Scientist: The target is an acetyltransferase of the isoleucine patch superfamily, from an unclassified Candidatus Kentron; the sequence may be one domain of it.

Target sequence: MLGNSRLIINGNFEIYPGAHIIIRENAILTLGSGFTNRHLKIRCLHRIDIGHDVAISENVTIWDGDAHEMGYQGYVKMAPVSIGNRVWIGTNVIILKSVTIGDSAVIEAGSVVTRNVPPNSLAAVIPPELLARLRLRPMNHNPALVKRR

Starting binder, the first parent: SSSGRNYYLLRRPDPDSDDVIELRMWLPTIDLSDRELVREIAEEILARNGFTDYDLKMRIERDEDGEESVFVRAIRKDAQ

Every structure here is a computed model, and "better" or "worse" reflects how a structure predictor scores each variant's interface, not a measurement.

Scientist: The first step makes three substitutions near the binder's N-terminus: Asn6 to Met in a loop, and Tyr7 to Leu and Arg11 to Asn in strand 1. What happens?

Colleague: The variant ranks worse, so the parent stays. Met6 keeps Asn6's backbone hydrogen bond to target Ile126 and its contact with target Leu131. Tyr7 lies against target Ala123 and Ala124, while Leu7 meets Val125 instead. Asn11 gains firmer contact with target Ser121. Binder Arg48 loses its salt bridge to target Glu108, but the contacts don't settle which change costs most.

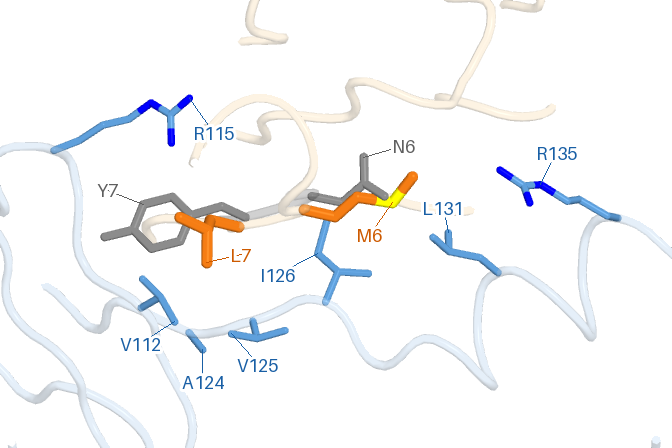
Close-up of Asn6 to Met and Tyr7 to Leu, old side chains gray, new ones orange, and target residues blue, including Ala124, Val125, Ile126 and Leu131. Here and below, any dashes link polar atoms that lie close in one sampled model; the text goes by what most predictions agree on, which may be fewer bonds.

Scientist: Next, from the same parent: Ser1 to Ala, Tyr8 to Asp and Leu9 to Ile in strand 1, and Glu40 to Ser in helix 1?

Colleague: Predicted affinity falls sharply, and the parent is kept. Asp8 retains the backbone hydrogen bond to target Ala124 but loses Tyr8's side-chain contact there. Ile9 gives up target Val117, and Ser40 loses Glu40's salt bridge to target Arg137. Ala1 drops a slight touch on Thr114. One likely problem is Asp8, a charge set against nonpolar target Ile126.

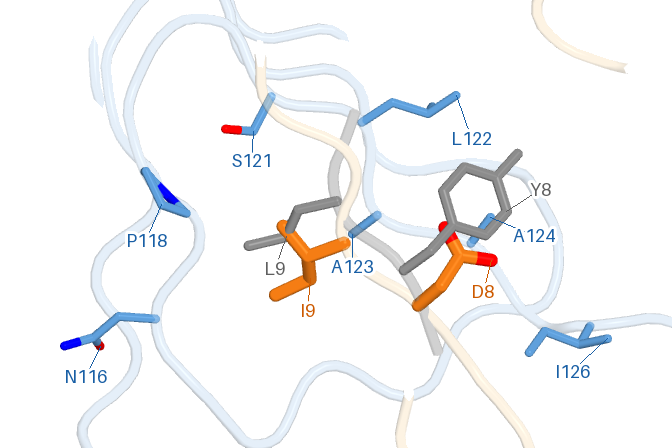
Close-up of Tyr8 to Asp and Leu9 to Ile, with target residues Pro118, Ala123, Ala124 and Ile126.

Scientist: What about Leu27 to Asn in a loop, with Glu40 to His and Glu44 to Ala in helix 1?

Colleague: The calculation strongly disfavors this set, so nothing carries over. Position 27 only grazes target Ile126 either way. His40 swaps the salt bridge to target Arg137 for contact with Met139. Ala44 still touches target Leu130 but loses Glu44's salt bridge to Arg133, probably because a neutral side chain cannot pair with that charge.

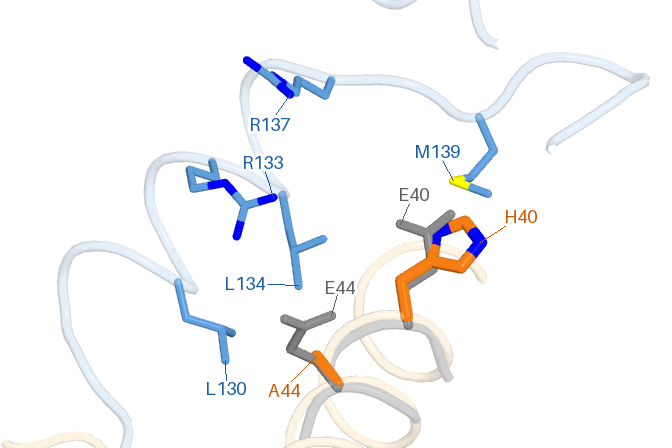
Close-up of Glu40 to His and Glu44 to Ala, with target residues Leu130, Arg133, Arg137 and Met139.

Scientist: Now Tyr7 to Glu in strand 1, Leu37 to Tyr in helix 1 and Ile60 to Val in strand 3?

Colleague: This one is expected to be a stronger binder, and all three substitutions enter the new parent. Glu7 exchanges Tyr7's alanine contacts for a salt bridge with target Arg115, a sensible match of opposite charges. Tyr37 keeps Leu37's contacts with target Leu134 and Arg135 and adds a side-chain hydrogen bond to the backbone of Leu131. Position 60 touches nothing on the target. Arg48's salt bridge to Glu108 disappears here too, so its loss need not sink a design. The three effects can't be separated.

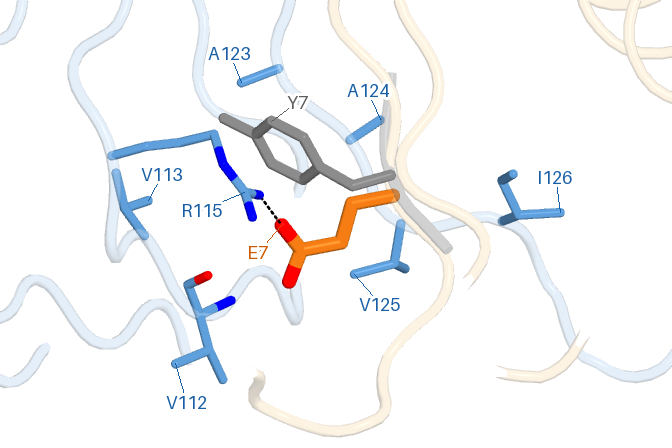
Close-up of Tyr7 to Glu, with target residues Arg115, Ala123, Ala124 and Val125.

Scientist: On that new parent: Leu10 to Val in strand 1, Trp26 to Phe in strand 2, Leu27 to Ile, and Asn49 to Val in helix 1?

Colleague: It ranks worse; the parent holds. The listed contacts hardly change: Val10 keeps the backbone hydrogen bond to target Leu122, Phe26 still lies against target Arg115, and positions 27 and 49 continue to graze Ile126 and Leu122. Smaller side chains at 10 and 26 may fill the interface less well, but that is only a guess.

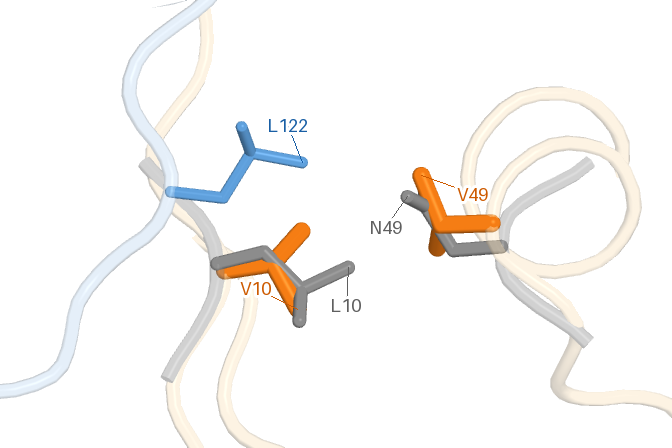
Close-up of Leu10 to Val and Asn49 to Val, with target residue Leu122.

Scientist: And Tyr8 to Met, Arg48 to His in helix 1, and Glu67 to Trp in strand 4?

Colleague: Predicted affinity drops, and the parent remains. Met8 keeps Tyr8's contacts with target Ala124 and Ile126 and adds Leu122. His48 loses Arg48's contact with target Leu130, though Arg48 also sat near the like-charged Arg133. Trp67 loses Glu67's salt bridge to target Arg115, plausibly a cost, since Trp carries no charge to offer. Elsewhere, Arg5 leaves Val112 and Glu44 gains Leu134.

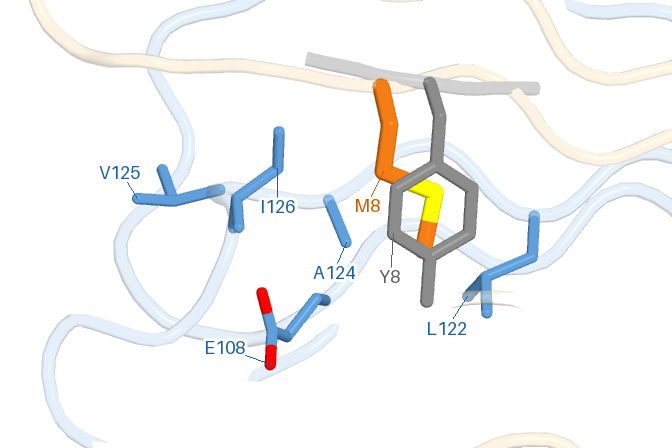
Close-up of Tyr8 to Met, with target residues Leu122, Ala124 and Ile126.

Scientist: Suppose Leu9 becomes Glu, Thr29 in a loop becomes Gly, Tyr37 returns to Leu, and Glu40 becomes Ala?

Colleague: That is disfavored by the calculation, and the parent is unchanged. Glu9 keeps target Ala123 but abandons Val117 and Pro118, perhaps because a charged side chain suits that nonpolar patch poorly. Leu37 loses the hydrogen bond to Leu131's backbone while still contacting Leu134 and Arg135. Ala40 settles more firmly on Leu134, and Gly29 shifts a faint touch from Leu131 to Arg135.

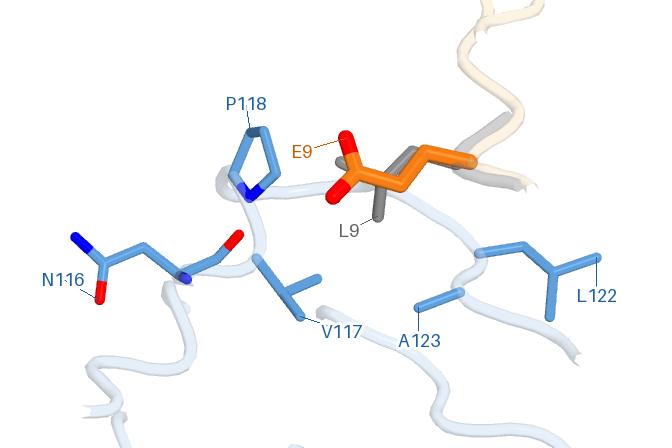
Close-up of Leu9 to Glu, with target residues Val117, Pro118 and Ala123.

Scientist: How about Glu7 to Gly, Leu9 to Ile and Leu10 to Ile in strand 1, with Tyr37 to Phe?

Colleague: The prediction barely moves, so the parent is retained. Gly7 loses the salt bridge to target Arg115, and Phe37 loses the hydrogen bond to Leu131 but keeps Leu134 and Arg135. Ile9 and Ile10 preserve their predecessors' contacts, as might be expected from nonpolar side chains of equal size. Neither lost polar contact looks indispensable, unless another substitution compensates.

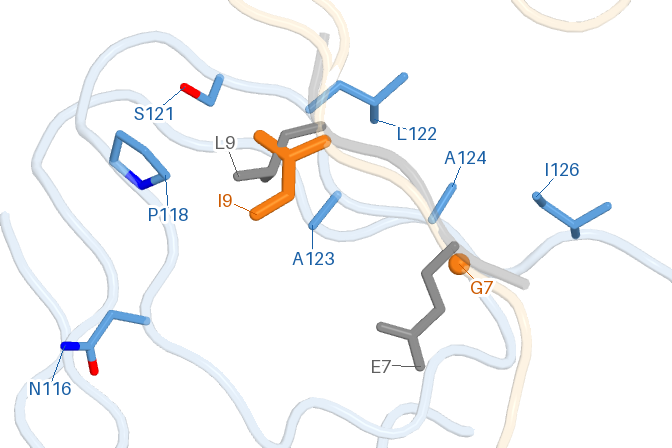
Close-up of Glu7 to Gly and Leu9 to Ile, with target residues Pro118, Ala123, Ala124 and Ile126.

Scientist: Next come Arg5 to Leu, Glu7 to Lys, Tyr8 to Lys, and Ile45 to Asn in helix 1.

Colleague: The variant ranks far worse, leaving the parent in place. The model finds no binding arrangement it trusts, so new contacts can't be read. At stake in the parent are Arg5 on target Val112, Glu7's salt bridge to Arg115, and Tyr8 and Ile45 against Ile126. Lys7 would put positive charge near positive Arg115, a probable handicap.

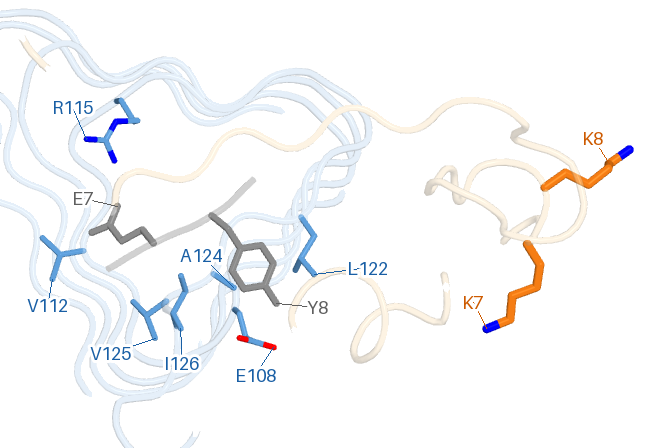
Close-up of Glu7 to Lys and Tyr8 to Lys, the variant laid onto the earlier design's pose, with target residues Arg115, Ala124 and Ile126.

Scientist: And Leu10 to Tyr, Trp26 to Glu and Asn49 to Tyr?

Colleague: It is expected to be a much weaker binder, and the parent stands. There are gains: Tyr10 and Tyr49 contact target Leu122, Tyr49 also hydrogen-bonds to Glu108, Arg48 regains its salt bridge to Glu108, and Glu40 reaches Met139. Glu26 replaces Trp26's contact with a salt bridge to target Arg115, yet Glu7 and Glu67 both lose theirs. That looks like a poor trade of charge pairs.

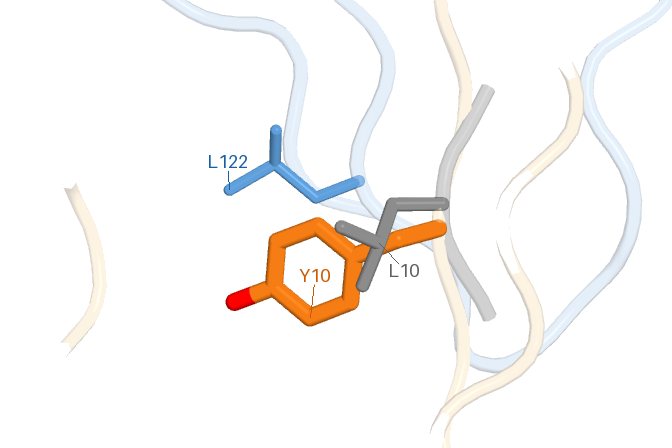
Close-up of Leu10 to Tyr, with target residue Leu122.

Scientist: What does Ile30 to Val in a loop do, alongside Tyr37 to Leu and Glu40 to Ala?

Colleague: Essentially nothing to the ranking, and the parent is kept. Val30 contacts target Leu131 more firmly, Thr29 gains a backbone hydrogen bond to Arg135, and Ala40 gains Leu134; Leu37 gives up the hydrogen bond to Leu131. The gains may offset that loss. Since Leu37 and Ala40 are tolerated here, the earlier drop with Glu9 and Gly29 more likely comes from those two.

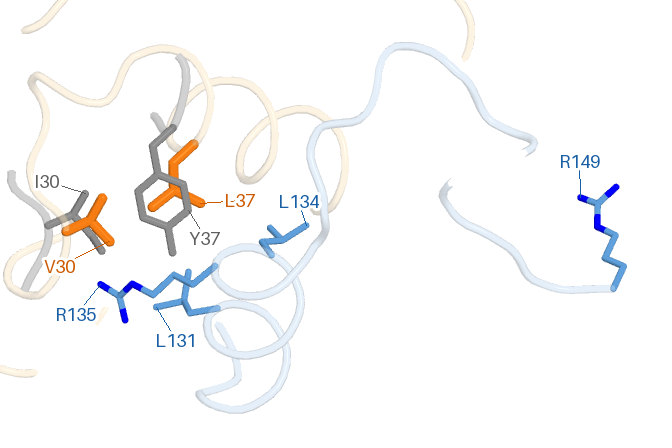
Close-up of Ile30 to Val and Tyr37 to Leu, with target residues Leu131, Leu134 and Arg135.

Scientist: Then Leu10 to Thr, Ile30 to Val, Tyr37 to Phe and Arg48 to Ile?

Colleague: Strongly disfavored; no substitution is adopted. Again the model settles on no trustworthy pose, so only the parent's contacts are known: Leu10's backbone bond to target Leu122, Tyr37's contacts with Leu131, Leu134 and Arg135, and Arg48 on Leu130. Val30 and Phe37 each appear in variants that hold level, so suspicion falls on Thr10, more polar than Leu, or Ile48.

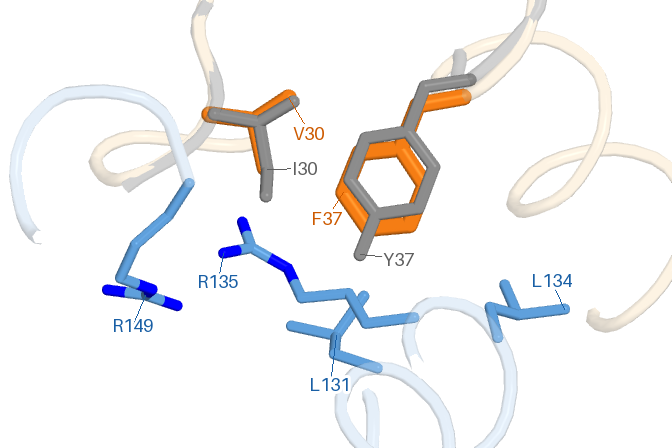
Close-up of Ile30 to Val and Tyr37 to Phe, the variant laid onto the earlier design's pose, with target residues Leu131, Leu134 and Arg135.

Scientist: Consider Leu10 to Lys, Arg11 to Ala and Glu67 to Arg.

Colleague: Predicted affinity falls a long way, and the parent survives. The binder shifts on the target, so contacts compare only loosely. Lys10 keeps the backbone bond to target Leu122, while Ala11 loses light touches along Pro118 to Ser121. Arg67 replaces a salt bridge with a like charge near target Arg115, a likely source of repulsion.

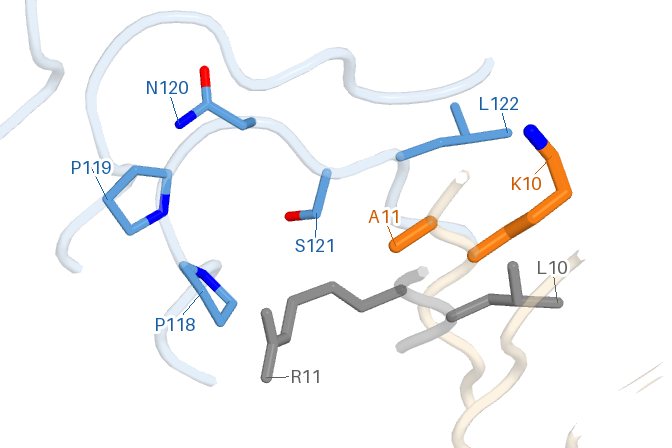
Close-up of Leu10 to Lys and Arg11 to Ala, with target residues Pro118, Pro119, Asn120, Ser121 and Leu122.

Scientist: Now Ser1 to Pro, Arg5 to Gln, Leu9 to Ile, and Arg35 to Thr in helix 1?

Colleague: The calculation favors it, and all four join the parent. Pro1 gains a backbone hydrogen bond to target Thr114, where Ser1 had no steady contact. Gln5 moves from Val112 to Val125. Ile9 keeps Pro118 and Ala123 but loses Val117, and position 35 touches nothing before or after. The contacts don't show which substitution matters.

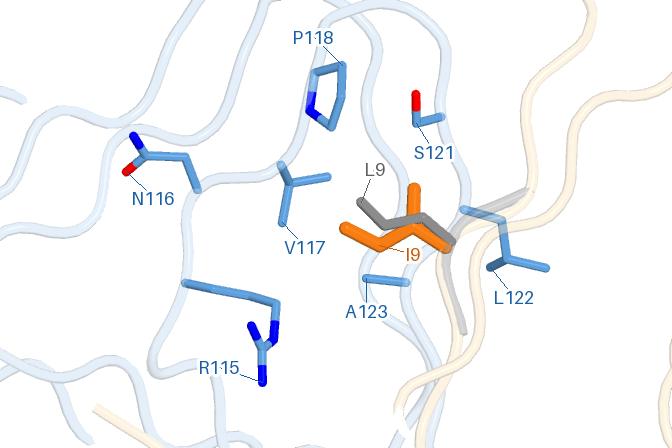
Close-up of Leu9 to Ile, with target residues Val117, Pro118 and Ala123.

Scientist: On this parent, Tyr8 to Gln, Arg12 to Lys in a loop, Leu27 to Ile and Tyr37 to Arg?

Colleague: It ranks far worse, so the parent is unchanged. The pose moves: Lys12 now meets target Trp88 and Ile27 contacts Ile126 more firmly. Gln8 loses Tyr8's backbone bond to Ala124 and its contact with Ile126; Arg37 loses all of Tyr37's contacts, including a hydrogen bond to Arg135. Losing two aromatic side chains from the interface probably hurts.

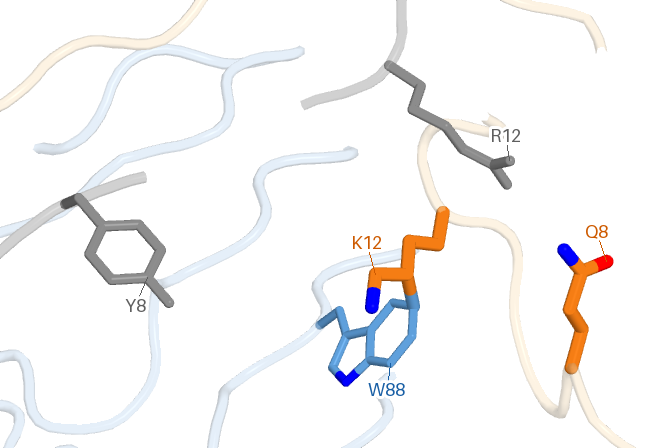
Close-up of Tyr8 to Gln and Arg12 to Lys, the old binder laid onto the new pose, with target residue Trp88.

Scientist: And Leu10 to Ile, Ile30 to Val, and Arg62 to Thr in strand 3?

Colleague: The variant comes out level with the parent, which is kept. Ile10 holds the backbone bond to target Leu122, Val30 keeps only a light touch on Arg135, and position 62 is clear of the target. Arg11 gains contact with Pro118. Such mild nonpolar swaps plausibly leave the interface much as it was.

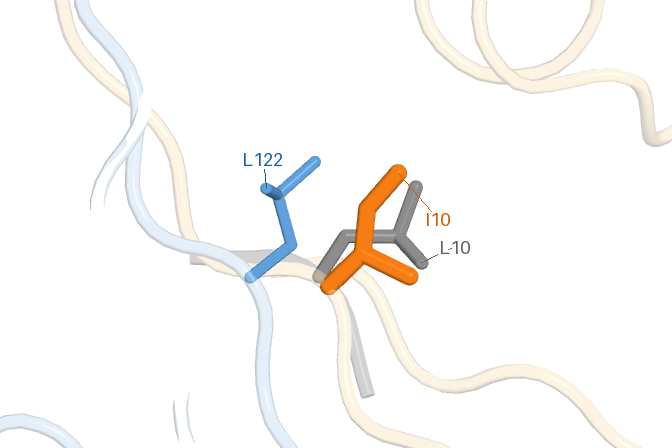
Close-up of Leu10 to Ile, with target residue Leu122.

Scientist: Which design finishes best, and what does this target want from a binder?

Colleague: The current parent, which ranks better than the start. It carries Pro1, Gln5, Glu7, Ile9, Thr35, Tyr37 and Val60.

Final sequence: PSSGQNEYILRRPDPDSDDVIELRMWLPTIDLSDTEYVREIAEEILARNGFTDYDLKMRVERDEDGEESVFVRAIRKDAQ

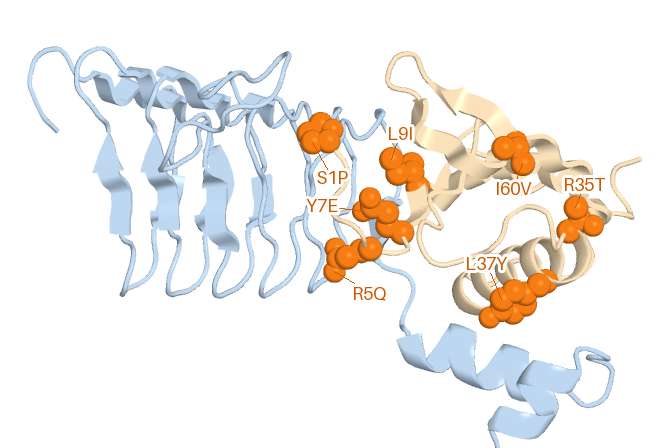
The whole final complex, target pale blue and binder pale orange, with side chains that differ from the start as orange spheres.

Colleague: The predictions favor a strand lying along target residues 122 to 126. Its position 8 suits Tyr; Asp, Lys, Gln and Met all appear in weaker-ranked variants. Position 9 takes Leu or Ile, and Glu looks unwelcome. Position 10 accepts Leu or Ile, while sets with Val, Thr, Tyr or Lys rank lower.

Around target Arg115, the predictions favor Glu at 7 and 67 and Trp at 26. Glu7 is helpful rather than proven essential, since a Gly7 variant holds level. Positive charge there is best avoided.

On helix 1, nonpolar Ile41 and Ile45 face target Leu131, Leu134 and Ile126. Glu44 pairs with Arg133, and Arg48 rests on Leu130. Position 37 accepts Tyr, Phe or Leu, but Arg appears only in a much weaker variant. Most of these substitutions came in groups, so each preference is a lead, not a rule.